Designing a minibinder against FlgC

The target is the flagellar basal-body rod protein FlgC from Xanthomonadales.

Target sequence: MAIDSILDTVRAGMSQERLRLEAASRNIANANTALPVGVEAQRWQMTVGKDFSAQLQAVPTPTREVSDPGHPLADTEGFVRYARVDMVQEMTTLMTASRGYEANVRSFNLLRGMTLRALDIGAK

Starting binder: SIEEIIDALADSDDPIEKLIAKLARLMKEEVEESGSKDPDEQQEAYIKAFQKFKAAGNYDEFMKLINQ

In silico complex, binder last:
């Protein structure tokens, strides 16, 4: 495997962890965003293709209903709808993804430093 | 333990990890203050923790940092 390919693999891992951070933080932030009547509740998840590229995808998720008749988005029965977000799971994702991102940054810098030294030797 | 993980993140030089630790501490504090085992009441406590985190500007800073 060429060193450029190894660096690209590490860079892909950094991107995946960043998107996991973004998805989890968006889901947490959306947990208190009231949904208009008839709007489908969604949550974000990171998806990875065969080439290790990553993107965010919105997927359906269950709702949570809260009695709040005075809320502008309350239905005729006085309930407001929210996306049901597993806050513990999203927080766990934030904590694990932040550590994975840091590890990938350290690996990238180490490999890049090794590549620069090898090129210096070869260049004479 | 979860407390050790949170403490390690709080002590990190990485501002992203520090912000995550801050949110985790707020979530822990709010759930403990509620004293409830009811999932819906725990959910409300976690939402309140996030609202405090966002009101302090920490969510905007977090999003800025992860997007460079």
């Amino acid at each position: 495997m060429a060193i450029d390919s190894i660096l690209d693999t590490v860079r892909a891992g950094m991107s995946q962890e960043r998107l996991r951070l973004e998805a989890a933080s968006r889901n947490i932030a959306n947990a208190n965003t009231a949904l208009p009547v008839g709007v489908e509740a969604q949550r974000w998840q990171m998806t990875v293709g065969k080439d290790f590229s990553a993107q965010l995808q919105a997927v359906p998720t269950p709702t949570r209903e809260v009695s709040d008749p005075g809320h502008p988005l309350a239905d005729t029965e006085g309930f407001v709808r929210y996306a049901r977000v597993d806050m513990v799971q999203e927080m766990t994702t934030l904590m694990t993804a932040s550590r994975g991102y840091e590890a990938n940054v350290r690996s990238f810098n180490l490999l890049r430093g090794m590549t620069l030294r090898a090129l210096d030797i070869g260049a004479k | 333990s979860i407390e050790e993980i949170i403490d390690a993140l709080a002590d990190s030089d990485d501002p992203i990890e520090k912000l995550i630790a801050k949110l985790a501490r707020l979530m822990k504090e709010e759930v403990e203050e509620s004293g409830s085992k009811d999932p819906d009441e725990q959910q409300e406590a976690y939402i309140k923790a996030f609202q405090k985190f966002k009101a302090a500007g920490n969510y905007d800073e977090f999003m800025k940092l992860i997007n460079q």

All structures and outcomes here are computed predictions, and none has been measured in an experiment.

What does I2R/Q43G do to the starting binder? Predicted binding is much weaker. Binder I2 lay against target M95, while Q43 touched target R64 and hydrogen-bonded to the backbone of target V85. The variant has no reliable placement, but a charge beside methionine and a flexible glycine in a helix are both plausible costs.

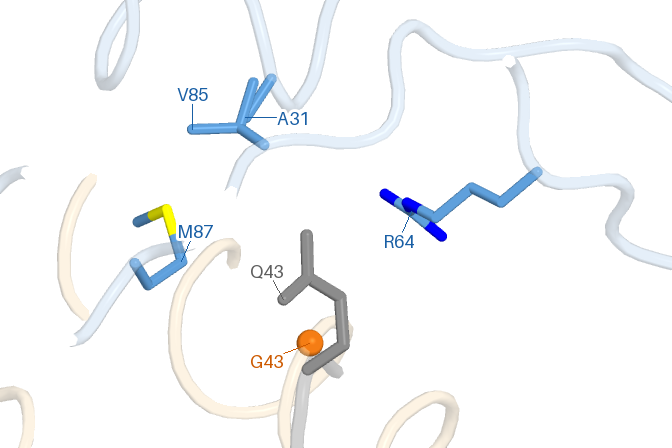
Q43G near target R64, V85 and M87, with the old side chain gray, the new one orange and target residues blue. Here and below, any dashes link polar atoms that lie close in one sampled model; a bond that most other predictions lack is treated as absent in the text.

How does E17H/A24F fare? It is expected to hurt badly. In the binder's second helix, E17 formed a salt bridge with target R99, and A24 sat against target M91. Histidine gives up the negative charge and phenylalanine may be too bulky, though the binding mode is too uncertain to tell.

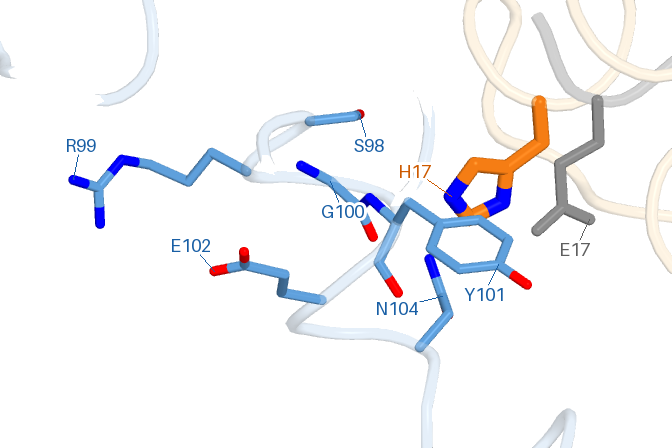
E17H beside target S98, R99 and E102.

What if A24F is paired with F62L? Predicted affinity is again far lower, with no dependable docking. Binder F62, in the fourth helix, rested on target L21 and S25. The recurrence of A24F suggests crowding near target M91, without proving it.

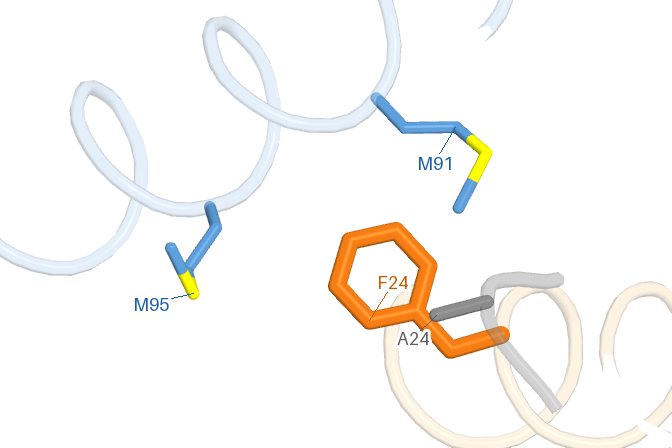
A24F beside target M91 and M95.

And E44N/F62L? The modelled interaction gets stronger, making this the best design so far. Binder N44 hydrogen-bonds to target R64 where glutamate formed a salt bridge, and L62 only grazes target S25. These contacts do not explain the gain, but tolerance of leucine here strengthens the suspicion against A24F.

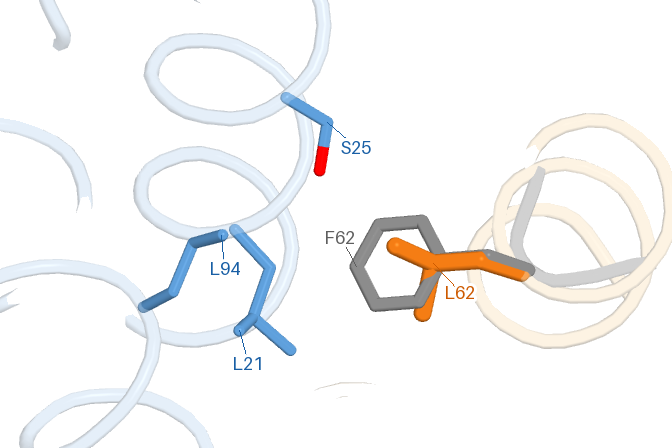
F62L near target L21, S25 and L94.

With E44N/F62L carried forward, what comes of F50Y/Y59Q? The result is a large predicted loss. Binder F50 covered target I28 and A29, and Y59 covered target S25 and A29. Tyrosine keeps a ring at 50, whereas glutamine removes one at 59 and may leave that helix face poorly covered. No trustworthy complex emerges to check this.

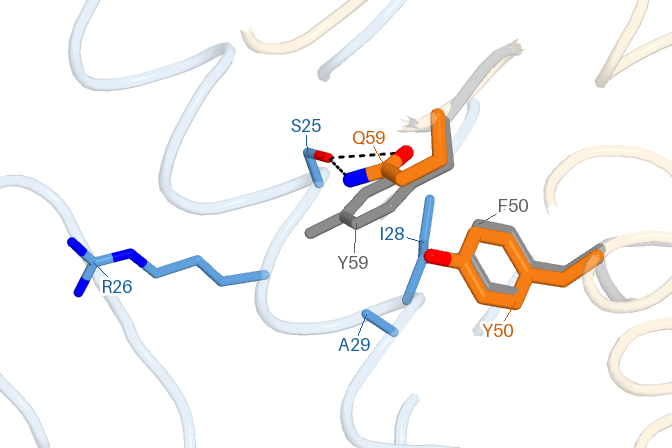
F50Y/Y59Q near target S25, I28 and A29.

How about Q43N/F50Y? Predicted binding is far weaker, and the binder's position is unresolved. Asparagine keeps the amide of binder Q43 but is one carbon shorter, so it may not reach the backbone of target V85. The added hydroxyl at binder position 50 cannot yet be ruled out as a cause.

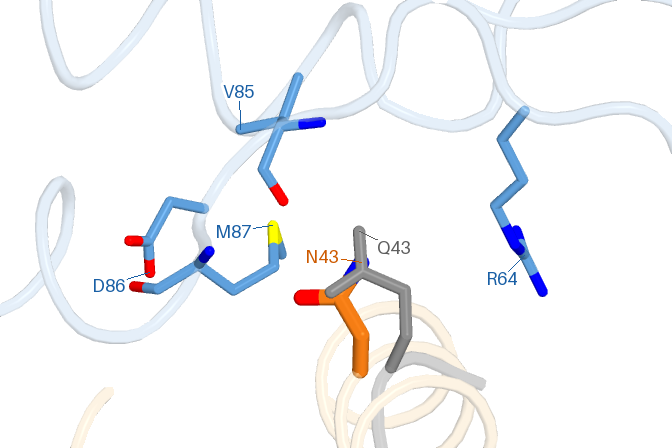
Q43N overlaid on the earlier design's pose, near target R64, V85 and M87.

What happens with L23H/Q43L? Predicted affinity drops steeply. Histidine brings polarity to binder position 23, where leucine met the hydrophobic target M91, and leucine at 43 has no side-chain group to hydrogen-bond with target V85. Either could matter, and no convincing arrangement is found.

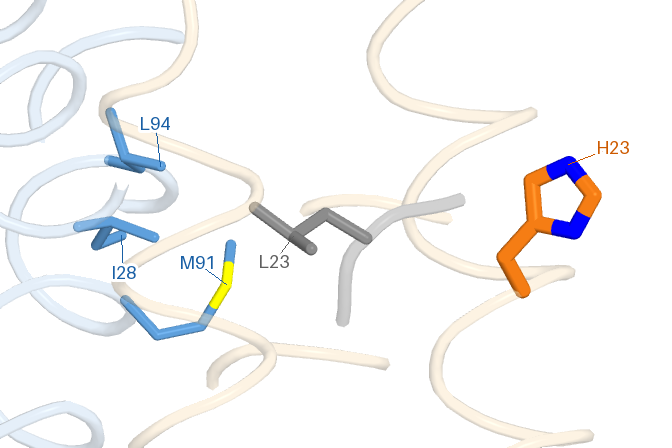
L23H overlaid on the earlier design's pose, near target I28, M91 and L94.

What is the effect of E17I/L62S? It is expected to hurt greatly, and leaves the docking uncertain. Binder E17 touched target S98 and paired with target R99, a charge pairing that isoleucine cannot make. Binder L62 hardly reached the target, so any cost of serine may lie in the binder's own core.

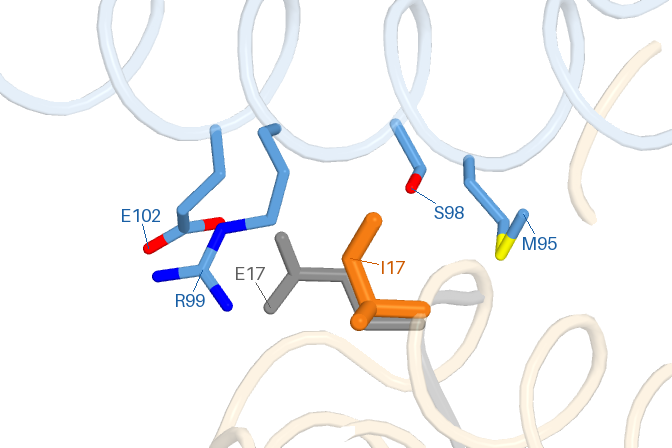
E17I overlaid on the earlier design's pose, near target S98, R99 and E102.

Where does K22E/F50Y lead? It brings a predicted gain and becomes the best design so far. Binder Y50 keeps the contacts with target I28 and A29 and adds target N32, a polar neighbour that could suit its hydroxyl. Binder residue 22 has no consistent target contact before or after.

Elsewhere, binder I2 moves from target M95 to V88 and M91, and binder I5 also gains target M91. Binder L9 loses its contact with target R99, and binder E17 its salt bridge to that residue. Neither substitution can take sole credit, but the earlier losses with F50Y now seem more likely to stem from Y59Q and Q43N.

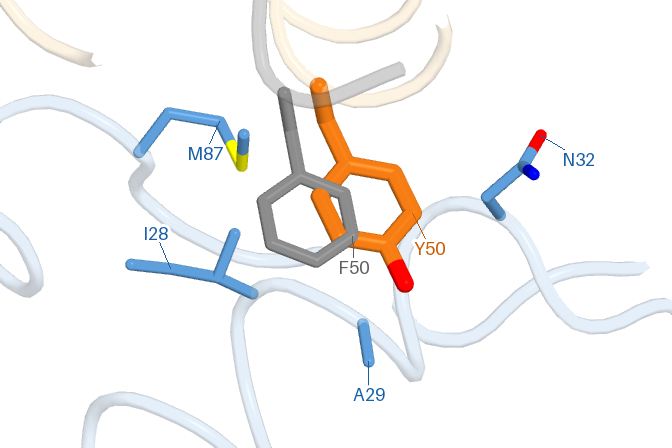
F50Y beside target I28, A29 and N32.

With K22E/F50Y also kept, what does Q51N/L65S do? Predicted binding is weaker. Binder N51 retains glutamine's hydrogen bond to target N32 but loses the packing against it, while binder residue 65 makes no lasting target contact in either form. The salt bridge to target R99 returns, and binder I2 and I5 leave target M91, so hydrophobic packing may matter more than that charge pair.

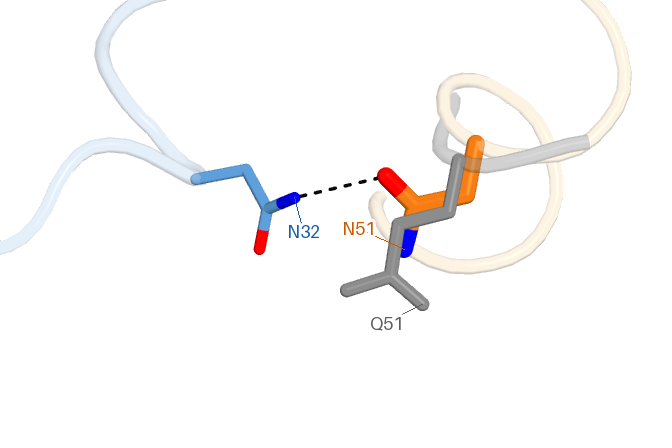
Q51N beside target N32.

How does the binder respond to A8R/I16Q? The modelled interaction gets much weaker, with no well-defined complex. Binder A8 made a backbone hydrogen bond with target R99, so arginine would put one positive charge near another. Binder I16 only brushed target S98, and glutamine there might instead loosen the binder's fold.

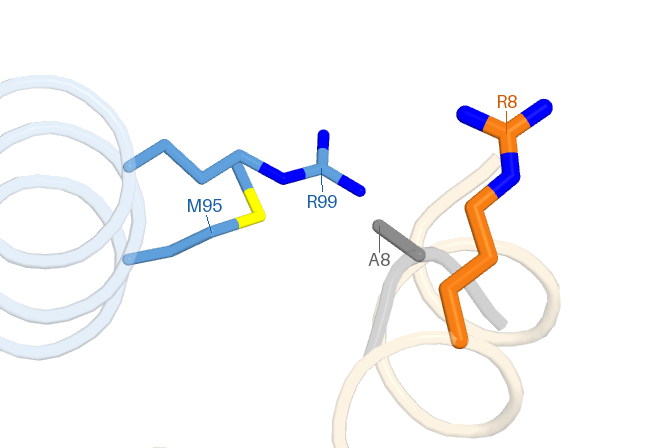
A8R overlaid on the earlier design's pose, near target M95 and R99.

What about I47Y/I66K? Predicted affinity is much lower. Binder I47 fitted against target A31 and N32, and I66 against target L21 and E22. Tyrosine may be too large for the first site, and lysine may suit the target's leucine poorly despite the nearby glutamate. The variant's placement is too doubtful to confirm either idea.

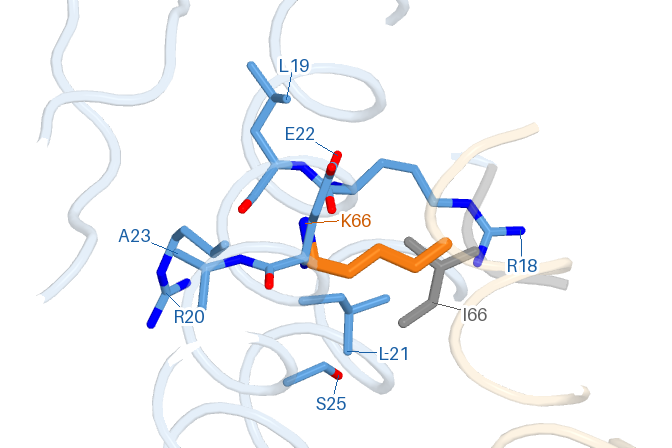
I66K overlaid on the earlier design's pose, near target R18, L21 and E22.

What follows from Q43Y/N67Y? Predicted binding is about the same, and the variant is not kept. Binder Y43 preserves the contact with target R64 and the hydrogen bond to the V85 backbone, and adds target R84 and M87. Binder Y67 packs against and hydrogen-bonds to target E22, which asparagine scarcely touched, while binder I47 loses target N32. The extra contacts bring no net benefit, but position 43 seems to accept another long hydrogen-bonding side chain.

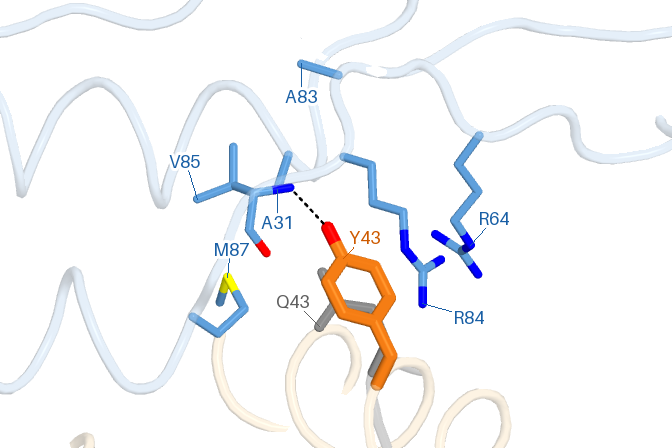
Q43Y near target R64, R84, V85 and M87.

How does D14Y/L62G compare? It is a large predicted loss. In a binder loop, D14 sat near the like charge of target E102, and tyrosine replaces that with a packing contact, which looks favorable. However, binder G62 no longer reaches the target, binder L23 loses target I28, and binder Y59 loses its hydrogen bond to the backbone of target S25. Glycine may be unsettling the fourth helix and the packing around it.

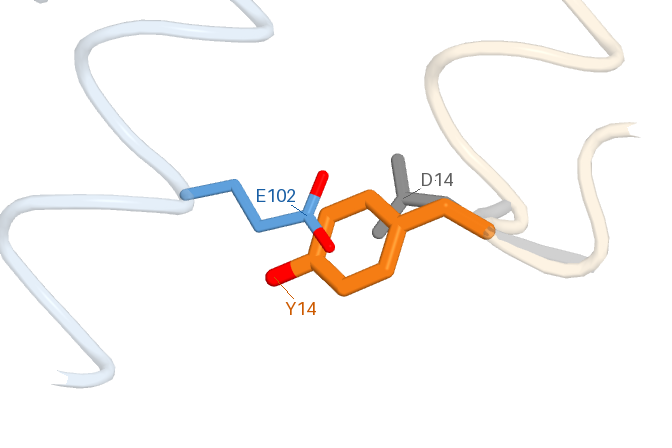
D14Y beside target E102, with the old binder overlaid on the new pose.

What does I5T/I66W change? Predicted affinity falls sharply, and no credible docking remains. Binder I5 lay across target M91 and M95, which smaller, more polar threonine would probably cover less well. Tryptophan at binder position 66 may be too big for the spot beside target L21 and E22.

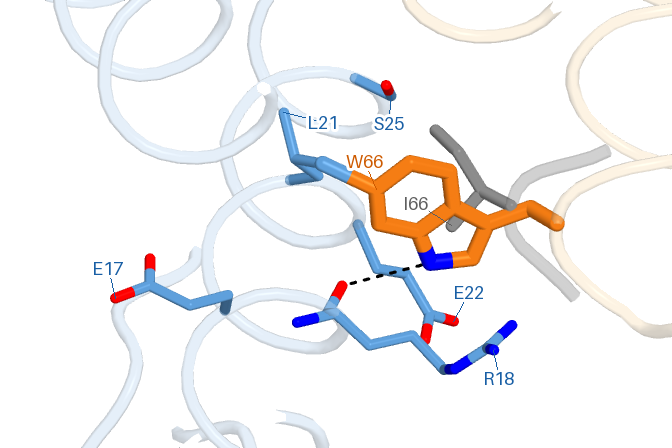
I66W near target R18, L21 and E22.

And Y50I/Q51Y? This pair is expected to hurt. Binder I50 keeps target I28 and picks up M87 but gives up A29 and N32, while binder Y51 loses the hydrogen bond to target N32 and only skims it. Binder L23 also loses target I28. New contacts from binder K54 to target A29 and a restored salt bridge to target R99 apparently do not compensate.

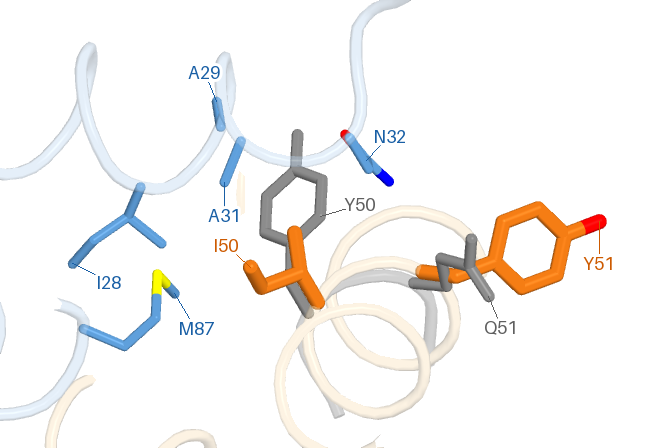
Y50I/Q51Y near target I28, A29 and N32.

What comes of I47T/Y50E? Predicted binding is far weaker. These third-helix binder residues together covered target I28, A29, A31 and N32. A small polar group and a negative charge probably suit this largely nonpolar patch badly, although the complex is too uncertain to show new contacts.

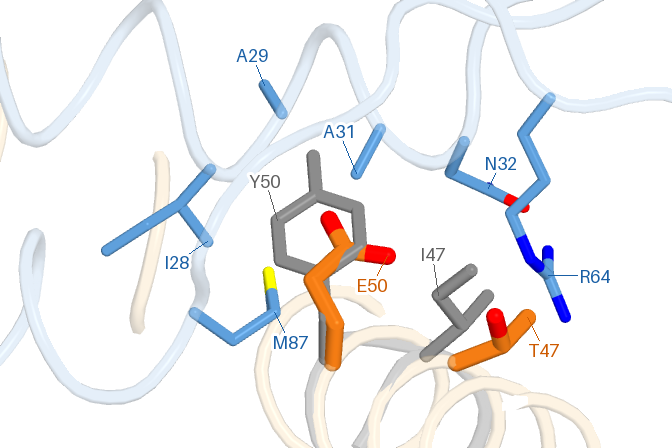
I47T/Y50E overlaid on the earlier design's pose, near target I28, A29, A31 and N32.

The best design overall carries K22E/E44N/F50Y/F62L. Its predicted binding is far stronger than that of the starting binder, and its interface is modelled with confidence.

Final binder: SIEEIIDALADSDDPIEKLIAELARLMKEEVEESGSKDPDEQQNAYIKAYQKFKAAGNYDELMKLINQ

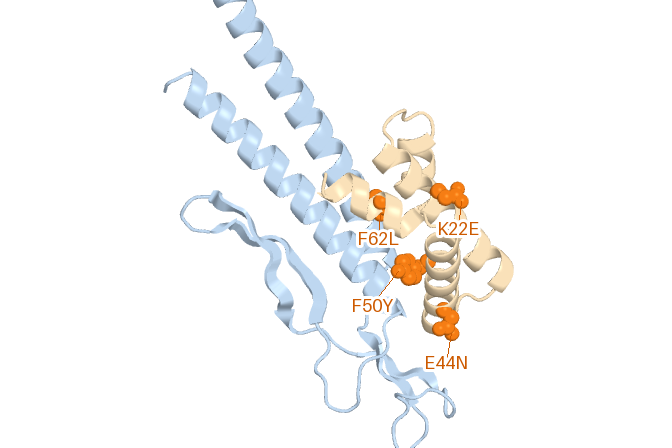
The final complex, with the target pale blue, the binder pale orange and side chains that differ from the start as orange spheres.

So what does FlgC want from a binder? The predictions favor hydrophobic cover for target M87, V88, M91, L94 and M95, supplied by binder I2, I5, L9, I20, L23, M27 and Y46. They also favor binder I47 and aromatic rings at 50 and 59 along target S25 to N32, with a medium-sized hydrophobic residue at 66 against target L21. Around these patches they favor hydrogen bonds: binder glutamine or tyrosine at 43 to the target V85 backbone, N44 to target R64, Q51 to target N32 and E17 to target S98. Salt bridges to target R64 and R99 appear dispensable.

The predictions argue against bulk at binder positions 24, 47 and 66, polar or charged replacements in the hydrophobic patches, arginine at 8, short side chains at 43, and glycine or serine at 62. Because every variant changes two residues, these preferences remain inferences about the individual positions.